# Engineering an antibody Fv against a dinoflagellate Ssb-like protein

The target is a protein from Dinophyceae containing an Ssb-like OB fold, a domain associated with single-stranded DNA. Its site spans a short helix, strands and adjoining loops, mixing charged side chains with nonpolar patches.

Target sequence: MASQSSTFVKVASIRPDSVHVNAIVKVLSCEAKLQCFVEGGDLSNASRFSRLVVGDETGTVMLQIGIQHHKLCDPGATVVLRGAHVETFCGQIRLGLGRWGRLTPVEDAAFVPNTSNDISAVDYALVAT

Starting Fv: VH: EVQLQQSGAELVKPGASVKLSCTASGFDVIFVYIHWVKQRPEKGLEWIGRIYSLLGTIKYDPKFQDKATITADTSSNTAYLQLSSLTSEDTAVYYCAGSEEFPLEYWGQGTTLTVSS VL: DIQMTQSPASLSASVGETVTITCRASGNIDGLLAWYQQKQGKSPQLLVYNADFLADGVPSRFSGSGSGTQYSLKINSLQPEDFGSYYCQHSYTYPWTFGGGTKLEIK

Backbone model:
């Protein structure tokens, strides 16, 4: 199988059907806990993930990461995402890494995130795709 | 699978320079921090520096700043460590190591450098 | 620069014993601490990252702990394959630095 091209995209171009998302983003905020899971309180699953708001100069998106990456909950940090996937959570999109996604912390990025375009705030059930 | 293959042992004279190589397979070196680590029995492990080719950044420990030059050639998937003005203090095993998501998760087999008159 | 002080420098223990190796940083490293195992004649291998997360394939008898400036690696029920040298290393700021190492000998 030939190697896949490593095309990087901007946050604003991410759609619900996007696959293998590669992007360079900054961390804007971090939520340590997630409550949207099975009713009846399997809280151990909630503690296994961190939710970040990340962005580039085109927009912001929610990113869910495993607890092995919890040290990236530091606003201002820059990360390179490779092979991220899009999932729908409570009617809104977010990025996840899954088994194949990679997250590399990096030190310098010159862009300023655009907080006026939160693509995770779109309710895709209301947009009638 | 993922491997870092280092060049063979070197025997060099004081005052010379040497260039050690570290070739990656199973991943593209452009997406991975490549670090260099020196090991002498009395001094343990010493971090020399690292290169990140995607963004073109290089960092050195200040004590190696005038001794070491780290480069990479992404077309050959190879990183290099050049050591100049060699002295007996440079006799050591030199490792390259990769950091993608976690610190120093991939290690080369090491290259023995002997500086002897 | 942050210096790492590792102890003990050497340690002898029998198979089945539990041992603990400690590492102290000269300043806060916020849990960005890794442990490496180096068997004789081999390269180091990542054992623990972020203080308490095991690298893939590492047996559960290994565990890491600590925060701030003080960290430990614990090996329960030592096995013959555990002998070798152990190094801590911080990745909090540049330069990255290693502890002086612990040589673990199994009797």
């Amino acid at each position: 199988m030939a190697s896949q091209s490593s095309t990087f995209v901007k946050v604003a171009s991410i759609r619900p059907d996007s696959v293998h998302v590669n992007a360079i983003v900054k961390v804007l905020s971090c939520e340590a806990k997630l409550q949207c899971f099975v009713e009846g309180g399997d809280l151990s699953n909630a503690s296994r993930f961190s939710r970040l708001v990340v962005g580039d100069e085109t927009g912001t998106v929610m990113l869910q990461i495993g607890i092995q990456h919890h040290k990236l909950c530091d606003p201002g940090a820059t990360v390179v995402l490779r092979g991220a996937h899009v999932e729908t959570f409570c009617g809104q999109i977010r990025l996840g890494l899954g088994r194949w996604g990679r997250l590399t912390p990096v030190e310098d990025a010159a862009f300023v995130p655009n907080t006026s375009n939160d693509i995770s705030a779109v309710d895709y059930a209301l947009v009638a795709t | 699978e993922v491997q870092l293959q280092q060049s063979g042992a070197e025997l060099v004279k004081p005052g010379a320079s040497v260039k050690l190589s570290c070739t990656a397979s199973g991943f593209d070196v452009i997406f991975v921090y490549i670090h260099w680590v020196k090991q002498r029995p009395e001094k343990g492990l010493e971090w020399i520096g690292r290169i990140y080719s995607l963004l073109g950044t290089i960092k050195y420990d200040p004590k190696f700043q005038d001794k070491a030059t780290i480069t990479a050639d992404t077309s050959s998937n190879t990183a290099y460590l050049q050591l100049s003005s060699l002295t007996s203090e440079d006799t050591a095993v030199y490792y390259c190591a990769g950091s993608e998501e976690f610190p120093l998760e991939y290690w080369g087999q090491g290259t023995t450098l002997t500086v002897s008159s | 620069d942050i210096q790492m002080t590792q102890s003990p420098a050497s340690l002898s223990a029998s198979v089945g014993e539990t041992v603990t190796i400690t590492c102290r940083a000269s300043g806060n490293i916020d849990g960005l601490l890794a442990w490496y195992q180096q068997k004789q004649g081999k390269s180091p291998q990542l054992l623990v990252y972020n203080a308490d997360f095991l690298a893939d394939g590492v047996p559960s008898r290994f565990s890491g702990s600590g925060s701030g400036t003080q960290y430990s690696l614990k090996i329960n029920s030592l096995q013959p394959e555990d002998f070798g040298s152990y190094y801590c290393q911080h990745s909090y700021t540049y330069p990255w630095t290693f502890g002086g190492g612990t040589k673990l000998e199994i009797k």

Numbering is sequential along each chain. Antibody residues carry the prefix VH or VL, and unprefixed residues belong to the target. Every structure and effect described here comes from computational prediction, not measurement.

Initially, VH CDR-H1 and CDR-H2 meet Phe8, Val80, Arg82 and the stretch from Thr104 to Glu107. CDR-H3 reaches Arg102 and His69, while VL covers the region from Ile67 to Lys71. Each candidate is compared with the parent, the best design so far.

## VH p.Ile30Thr, VH p.Glu100Phe and VL p.Leu32Tyr

Predicted binding is stronger with these changes, and the candidate becomes the parent. In CDR-H3, VH Glu100 forms salt bridges with Arg82 and Arg102. VH Phe100 gives these up but still packs against Arg102 and keeps the backbone hydrogen bond to Thr104. An aromatic face can suit arginine's flat, charged end.

VL Tyr32, in CDR-L1, lies against Lys71 as leucine does, and neither residue at VH 30 holds a steady contact. Nearby, VH Glu101 gains Leu72 but loses its packing on Arg102 and its hydrogen bond to Leu103. No single change can be credited.

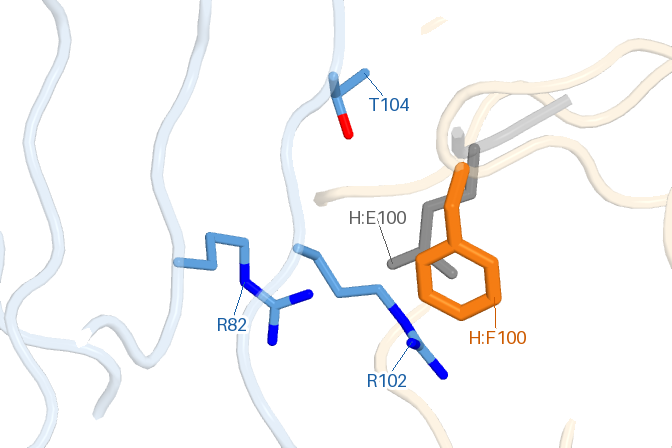
VH p.Glu100Phe beside Arg82, Arg102 and Thr104, with the old side chain gray, the new one orange and target residues blue. In every panel, a dashed line is a polar contact in that particular model; the text goes by what most predictions agree on, which may be fewer bonds.

## VH p.Phe31Trp

This CDR-H1 change is predicted to be beneficial and is carried forward. Phenylalanine touches Ser6, Phe8 and Arg82, whereas tryptophan lies against Arg82 and Arg102. Its broad, electron-rich ring plausibly suits the pair of arginines better. VH Thr30 also gains a backbone hydrogen bond to Arg82, and VH Phe102 trades Gln68 for Lys71 and Leu72, so some benefit may be indirect.

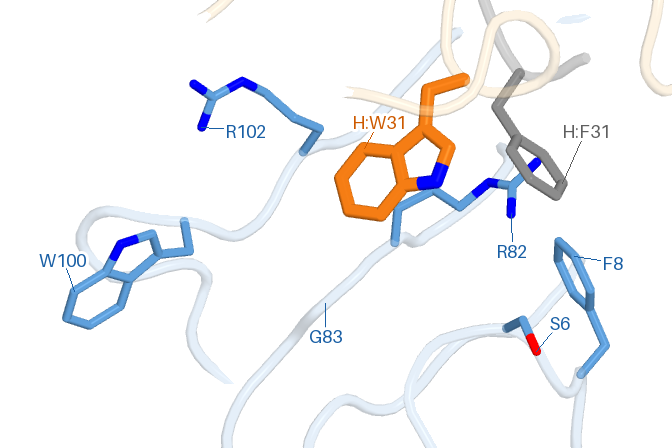
VH p.Phe31Trp with Ser6, Phe8, Arg82, Trp100 and Arg102.

## VH p.Tyr52Gln, VH p.Leu54Tyr and VH p.Thr57Tyr

These CDR-H2 changes make predicted binding much weaker, and no reliable complex emerges. In the parent, VH Tyr52 covers Val80, Thr104 and Val106, VH Leu54 meets Phe8 and Val80, and VH Thr57 only grazes Glu107. Glutamine may cover this largely nonpolar patch poorly, or the new tyrosines may crowd it.

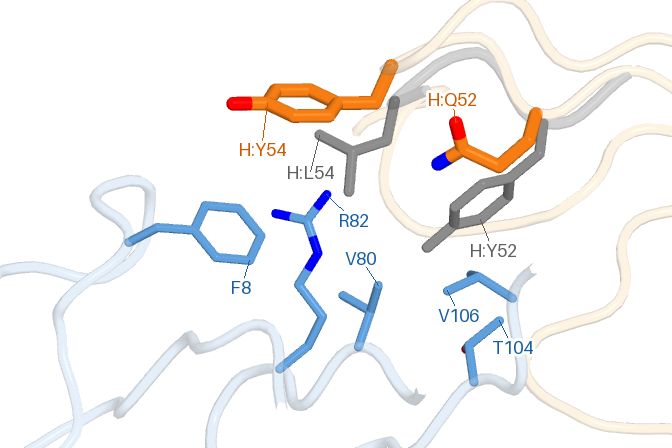
VH p.Leu54Tyr and VH p.Tyr52Gln overlaid on the parent's pose near Phe8, Val80, Thr104 and Val106.

## VH p.Tyr33Ile, VH p.Thr57Tyr and VL p.Phe53Thr

The combination is predicted to be strongly deleterious, leaving the binding orientation uncertain. It removes two rings: VH Tyr33 in CDR-H1, which rests on Thr104 and hydrogen-bonds to the Pro105 backbone, and VL Phe53 in CDR-L2, which covers Ile67, Gln68 and His70. The smaller replacements probably cannot fill these roles, although VH Tyr57 may also contribute.

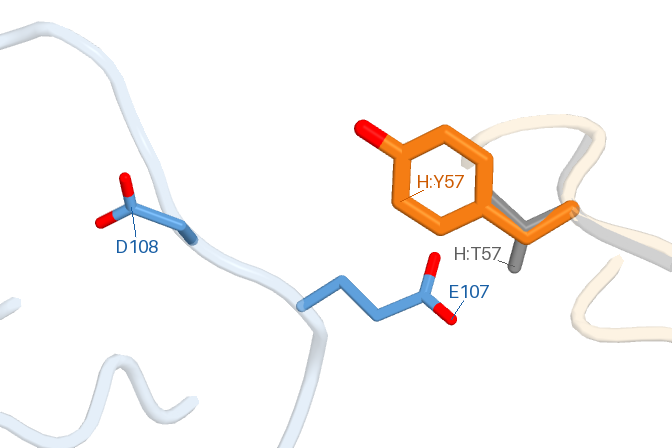
VH p.Thr57Tyr overlaid on the parent's pose near Glu107 and Asp108.

## VH p.Phe100Leu, VH p.Glu101Gln and VL p.Tyr32Phe

Predicted binding falls sharply. VH Leu100 and VL Phe32 keep their predecessors' partners, but CDR-H3 contacts rearrange. VH Gln101 lacks glutamate's hydrogen bond to His69 and its contact with Leu72, instead reaching Arg102 and the Leu103 backbone. VH Phe102 leaves Lys71, Leu72 and Pro105 for His69. Even similar side chains can apparently unsettle their neighbors.

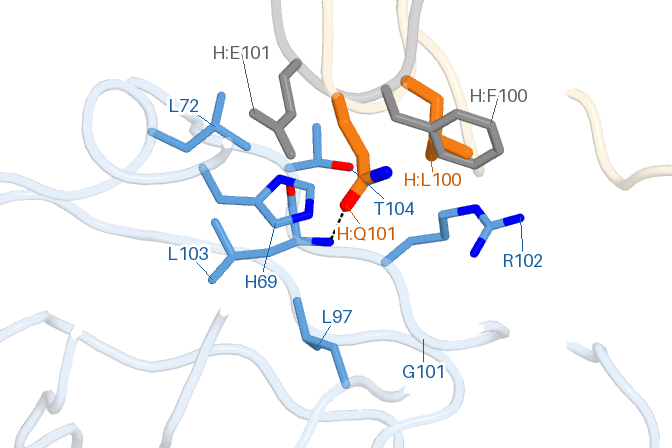
VH p.Glu101Gln and VH p.Phe100Leu with His69, Leu72, Arg102, Leu103 and Thr104.

## VH p.Leu55Phe, VH p.Phe100Leu and VL p.Asn50Arg

Here predicted binding is far weaker, with no dependable pose. The changes enlarge the CDR-H2 residue resting on Val106, remove a ring beside Arg102, and replace the CDR-L2 asparagine that hydrogen-bonds to the Gln68 backbone. Arginine there could be repelled by nearby Lys71, but the three effects cannot be separated.

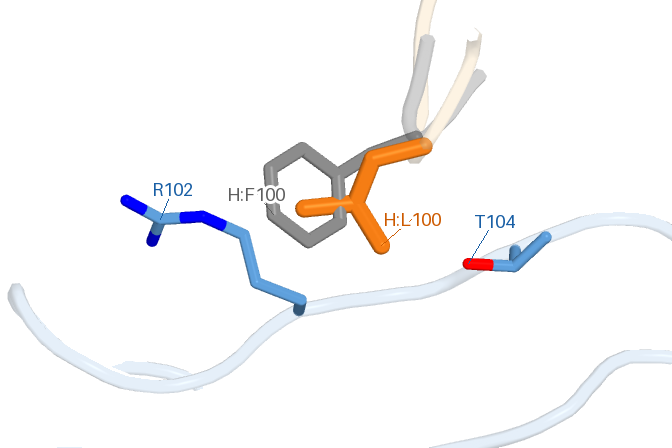
VH p.Phe100Leu beside Arg102 and Thr104.

## VH p.Tyr52Phe, VH p.Phe100Lys and VL p.Asp30Glu

A large deleterious effect is predicted, and the model cannot place the Fv with confidence. VH Lys100 would bring positive charge against Arg102, making repulsion a plausible cause. The other changes are milder: one removes the hydroxyl from the ring over Val80, and the other lengthens a CDR-L1 residue whose hydrogen bond to Lys71 involves backbone.

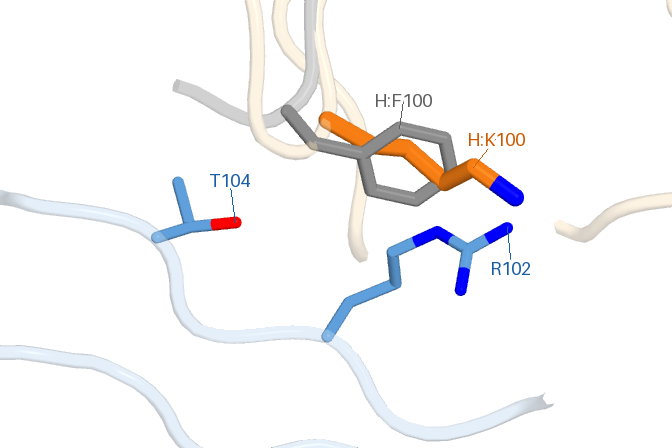
VH p.Phe100Lys overlaid on the parent's pose near Arg102 and Thr104.

## VH p.Thr30Met and VH p.Leu55Pro

This pair greatly weakens predicted binding and yields no trustworthy arrangement. VH Thr30 now hydrogen-bonds to Arg82 through both backbone and side chain, and methionine lacks its hydroxyl. Proline removes the leucine that touches Val106 and may distort CDR-H2 by restricting its backbone.

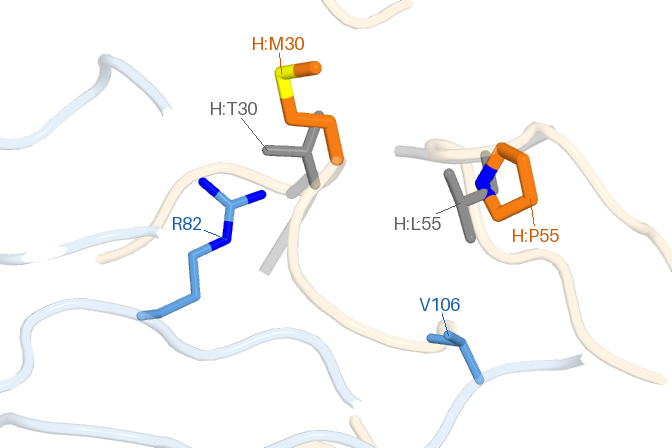
VH p.Thr30Met and VH p.Leu55Pro overlaid on the parent's pose near Arg82 and Val106.

## VL p.Tyr32Trp

Predicted binding is weaker with the larger ring. Tryptophan still touches Lys71, but VH Phe102 loses Lys71 and Leu72 and returns to Gln68, while VH Thr30 loses its backbone hydrogen bond to Arg82. The extra bulk may disturb the fit where VL and CDR-H3 share Lys71.

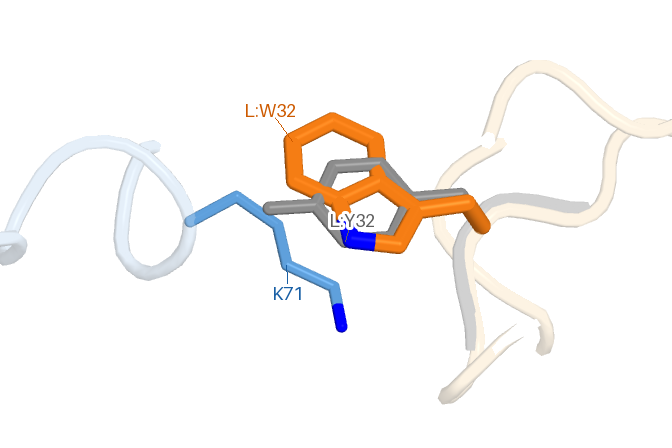
VL p.Tyr32Trp beside Lys71.

## VH p.Tyr33Ser and VH p.Arg50Lys

Together these changes are predicted to be highly deleterious. VH Ser33 holds no steady contact, giving up tyrosine's interactions with Thr104 and Pro105, and VH Phe102 loses Lys71, Leu72 and Pro105. In CDR-H2, VH Lys50 forms a salt bridge with Glu107, which the parent's arginine scarcely reaches, and VL Tyr94 gains a hydrogen bond there. These polar gains apparently cannot offset the lost packing.

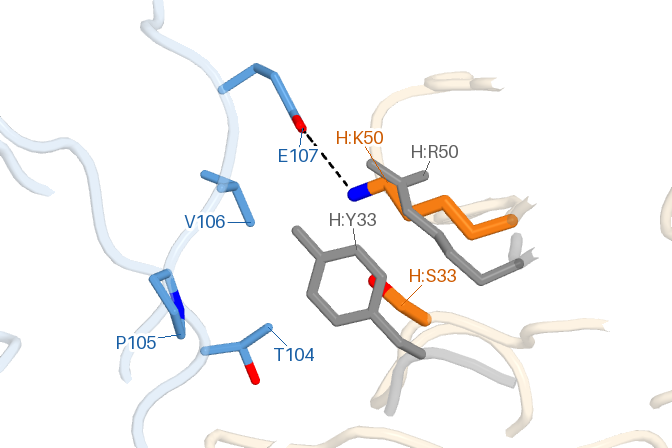
VH p.Tyr33Ser and VH p.Arg50Lys along Thr104, Pro105, Val106 and Glu107.

## VH p.Tyr52Gly

On its own, this change leaves predicted binding much weaker and the pose unresolved. Glycine removes the entire side chain covering Val80, Thr104 and Val106, and may also loosen CDR-H2. The result suggests that this ring is an anchor.

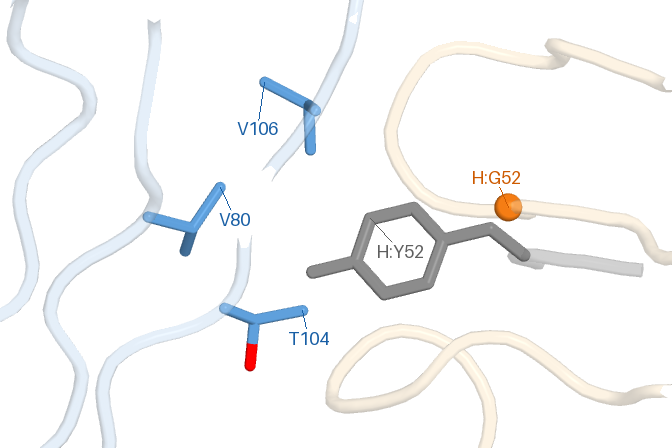
VH p.Tyr52Gly with Val80, Thr104 and Val106.

## VH p.Arg50Ser, VH p.Phe102Ala and VL p.Phe53Trp

The predicted effect is severely deleterious, with no convincing complex. Alanine removes the CDR-H3 ring spanning Lys71, Leu72 and Pro105, a likely cost. Tryptophan may also fit poorly against Ile67, Gln68 and His70, while serine removes a positive charge only marginally engaged with Glu107.

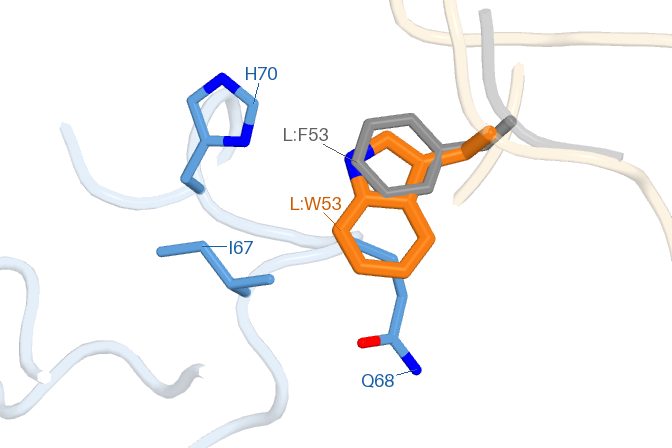
VL p.Phe53Trp beside Ile67, Gln68 and His70.

## VH p.Val32Tyr and VH p.Pro103His

Predicted binding is stronger, and this candidate becomes the parent. Neither position, in CDR-H1 and CDR-H3 respectively, steadily touches the target before or after. However, VH Phe27 now packs against Arg102. The changes may adjust loop shape, but the contacts do not establish how or which change matters.

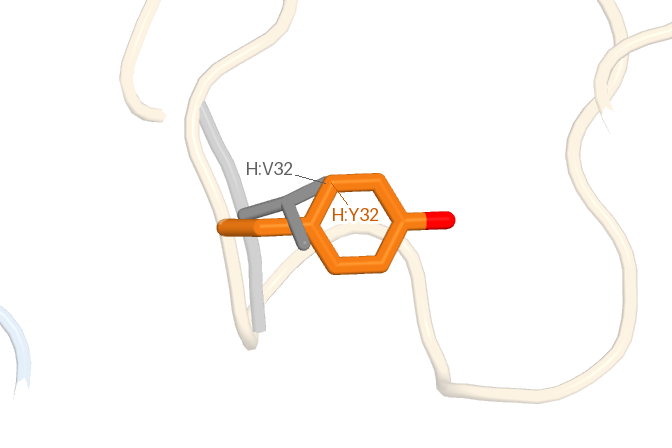
VH p.Val32Tyr, with no target residue close enough to draw.

## VH p.Tyr52Phe and VH p.Lys59Val

These CDR-H2 changes are predicted to be about neutral, so the parent stays. VH Phe52 preserves tyrosine's packing on Val80, Thr104 and Val106, while VH Val59 gives up lysine's salt bridge with Glu107. Unless opposing effects cancel, neither the hydroxyl nor this salt bridge contributes much.

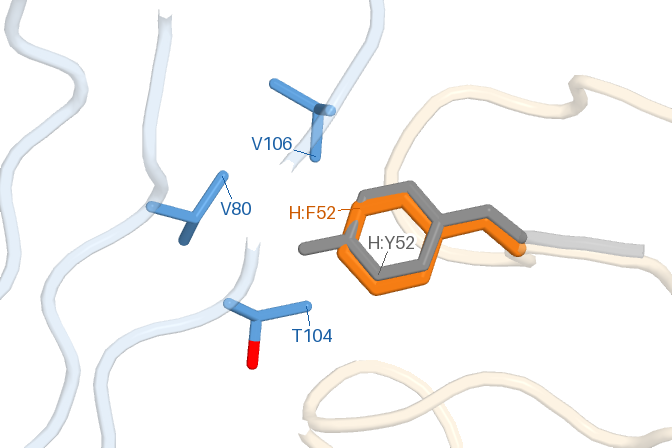
VH p.Tyr52Phe with Val80, Thr104 and Val106.

## The resulting design

The best design carries VH p.Ile30Thr, p.Phe31Trp, p.Val32Tyr, p.Glu100Phe and p.Pro103His, together with VL p.Leu32Tyr. Its interface is modelled with confidence, and its predicted binding is far stronger than that of the starting Fv.

Final Fv: VH: EVQLQQSGAELVKPGASVKLSCTASGFDVTWYYIHWVKQRPEKGLEWIGRIYSLLGTIKYDPKFQDKATITADTSSNTAYLQLSSLTSEDTAVYYCAGSFEFHLEYWGQGTTLTVSS VL: DIQMTQSPASLSASVGETVTITCRASGNIDGYLAWYQQKQGKSPQLLVYNADFLADGVPSRFSGSGSGTQYSLKINSLQPEDFGSYYCQHSYTYPWTFGGGTKLEIK

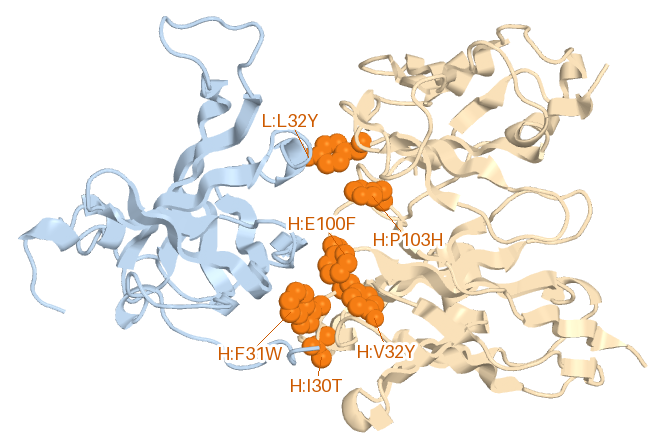
The final complex, with the target pale blue, the Fv pale orange and side chains that differ from the start as orange spheres.

## What the target asks of a binder

The predictions favor aromatic faces around Arg82 and Arg102, supplied by VH Trp31, VH Phe100 and VH Phe27, with hydrogen bonds from VH Thr30. They also favor a ring at VH 52 over Val80, Thr104 and Val106, and VH Tyr33 against Thr104 and Pro105. Single changes support VH Trp31 and VH Tyr52 directly, while the evidence for the others is less direct.

Around the helix, the favored arrangement has VH Glu101 bonded to His69, VH Phe102 on Lys71 and Leu72, VL Tyr32 on Lys71, and VL Asn50 and VL Phe53 beside Gln68. Salt bridges to Glu107 appear secondary to this packing.

The predictions disfavor glycine at VH 52 and tryptophan at VL 32. Combined changes also caution against shrinking the other contacting rings, placing proline at VH 55, or adding positive charge near Arg102 or Lys71.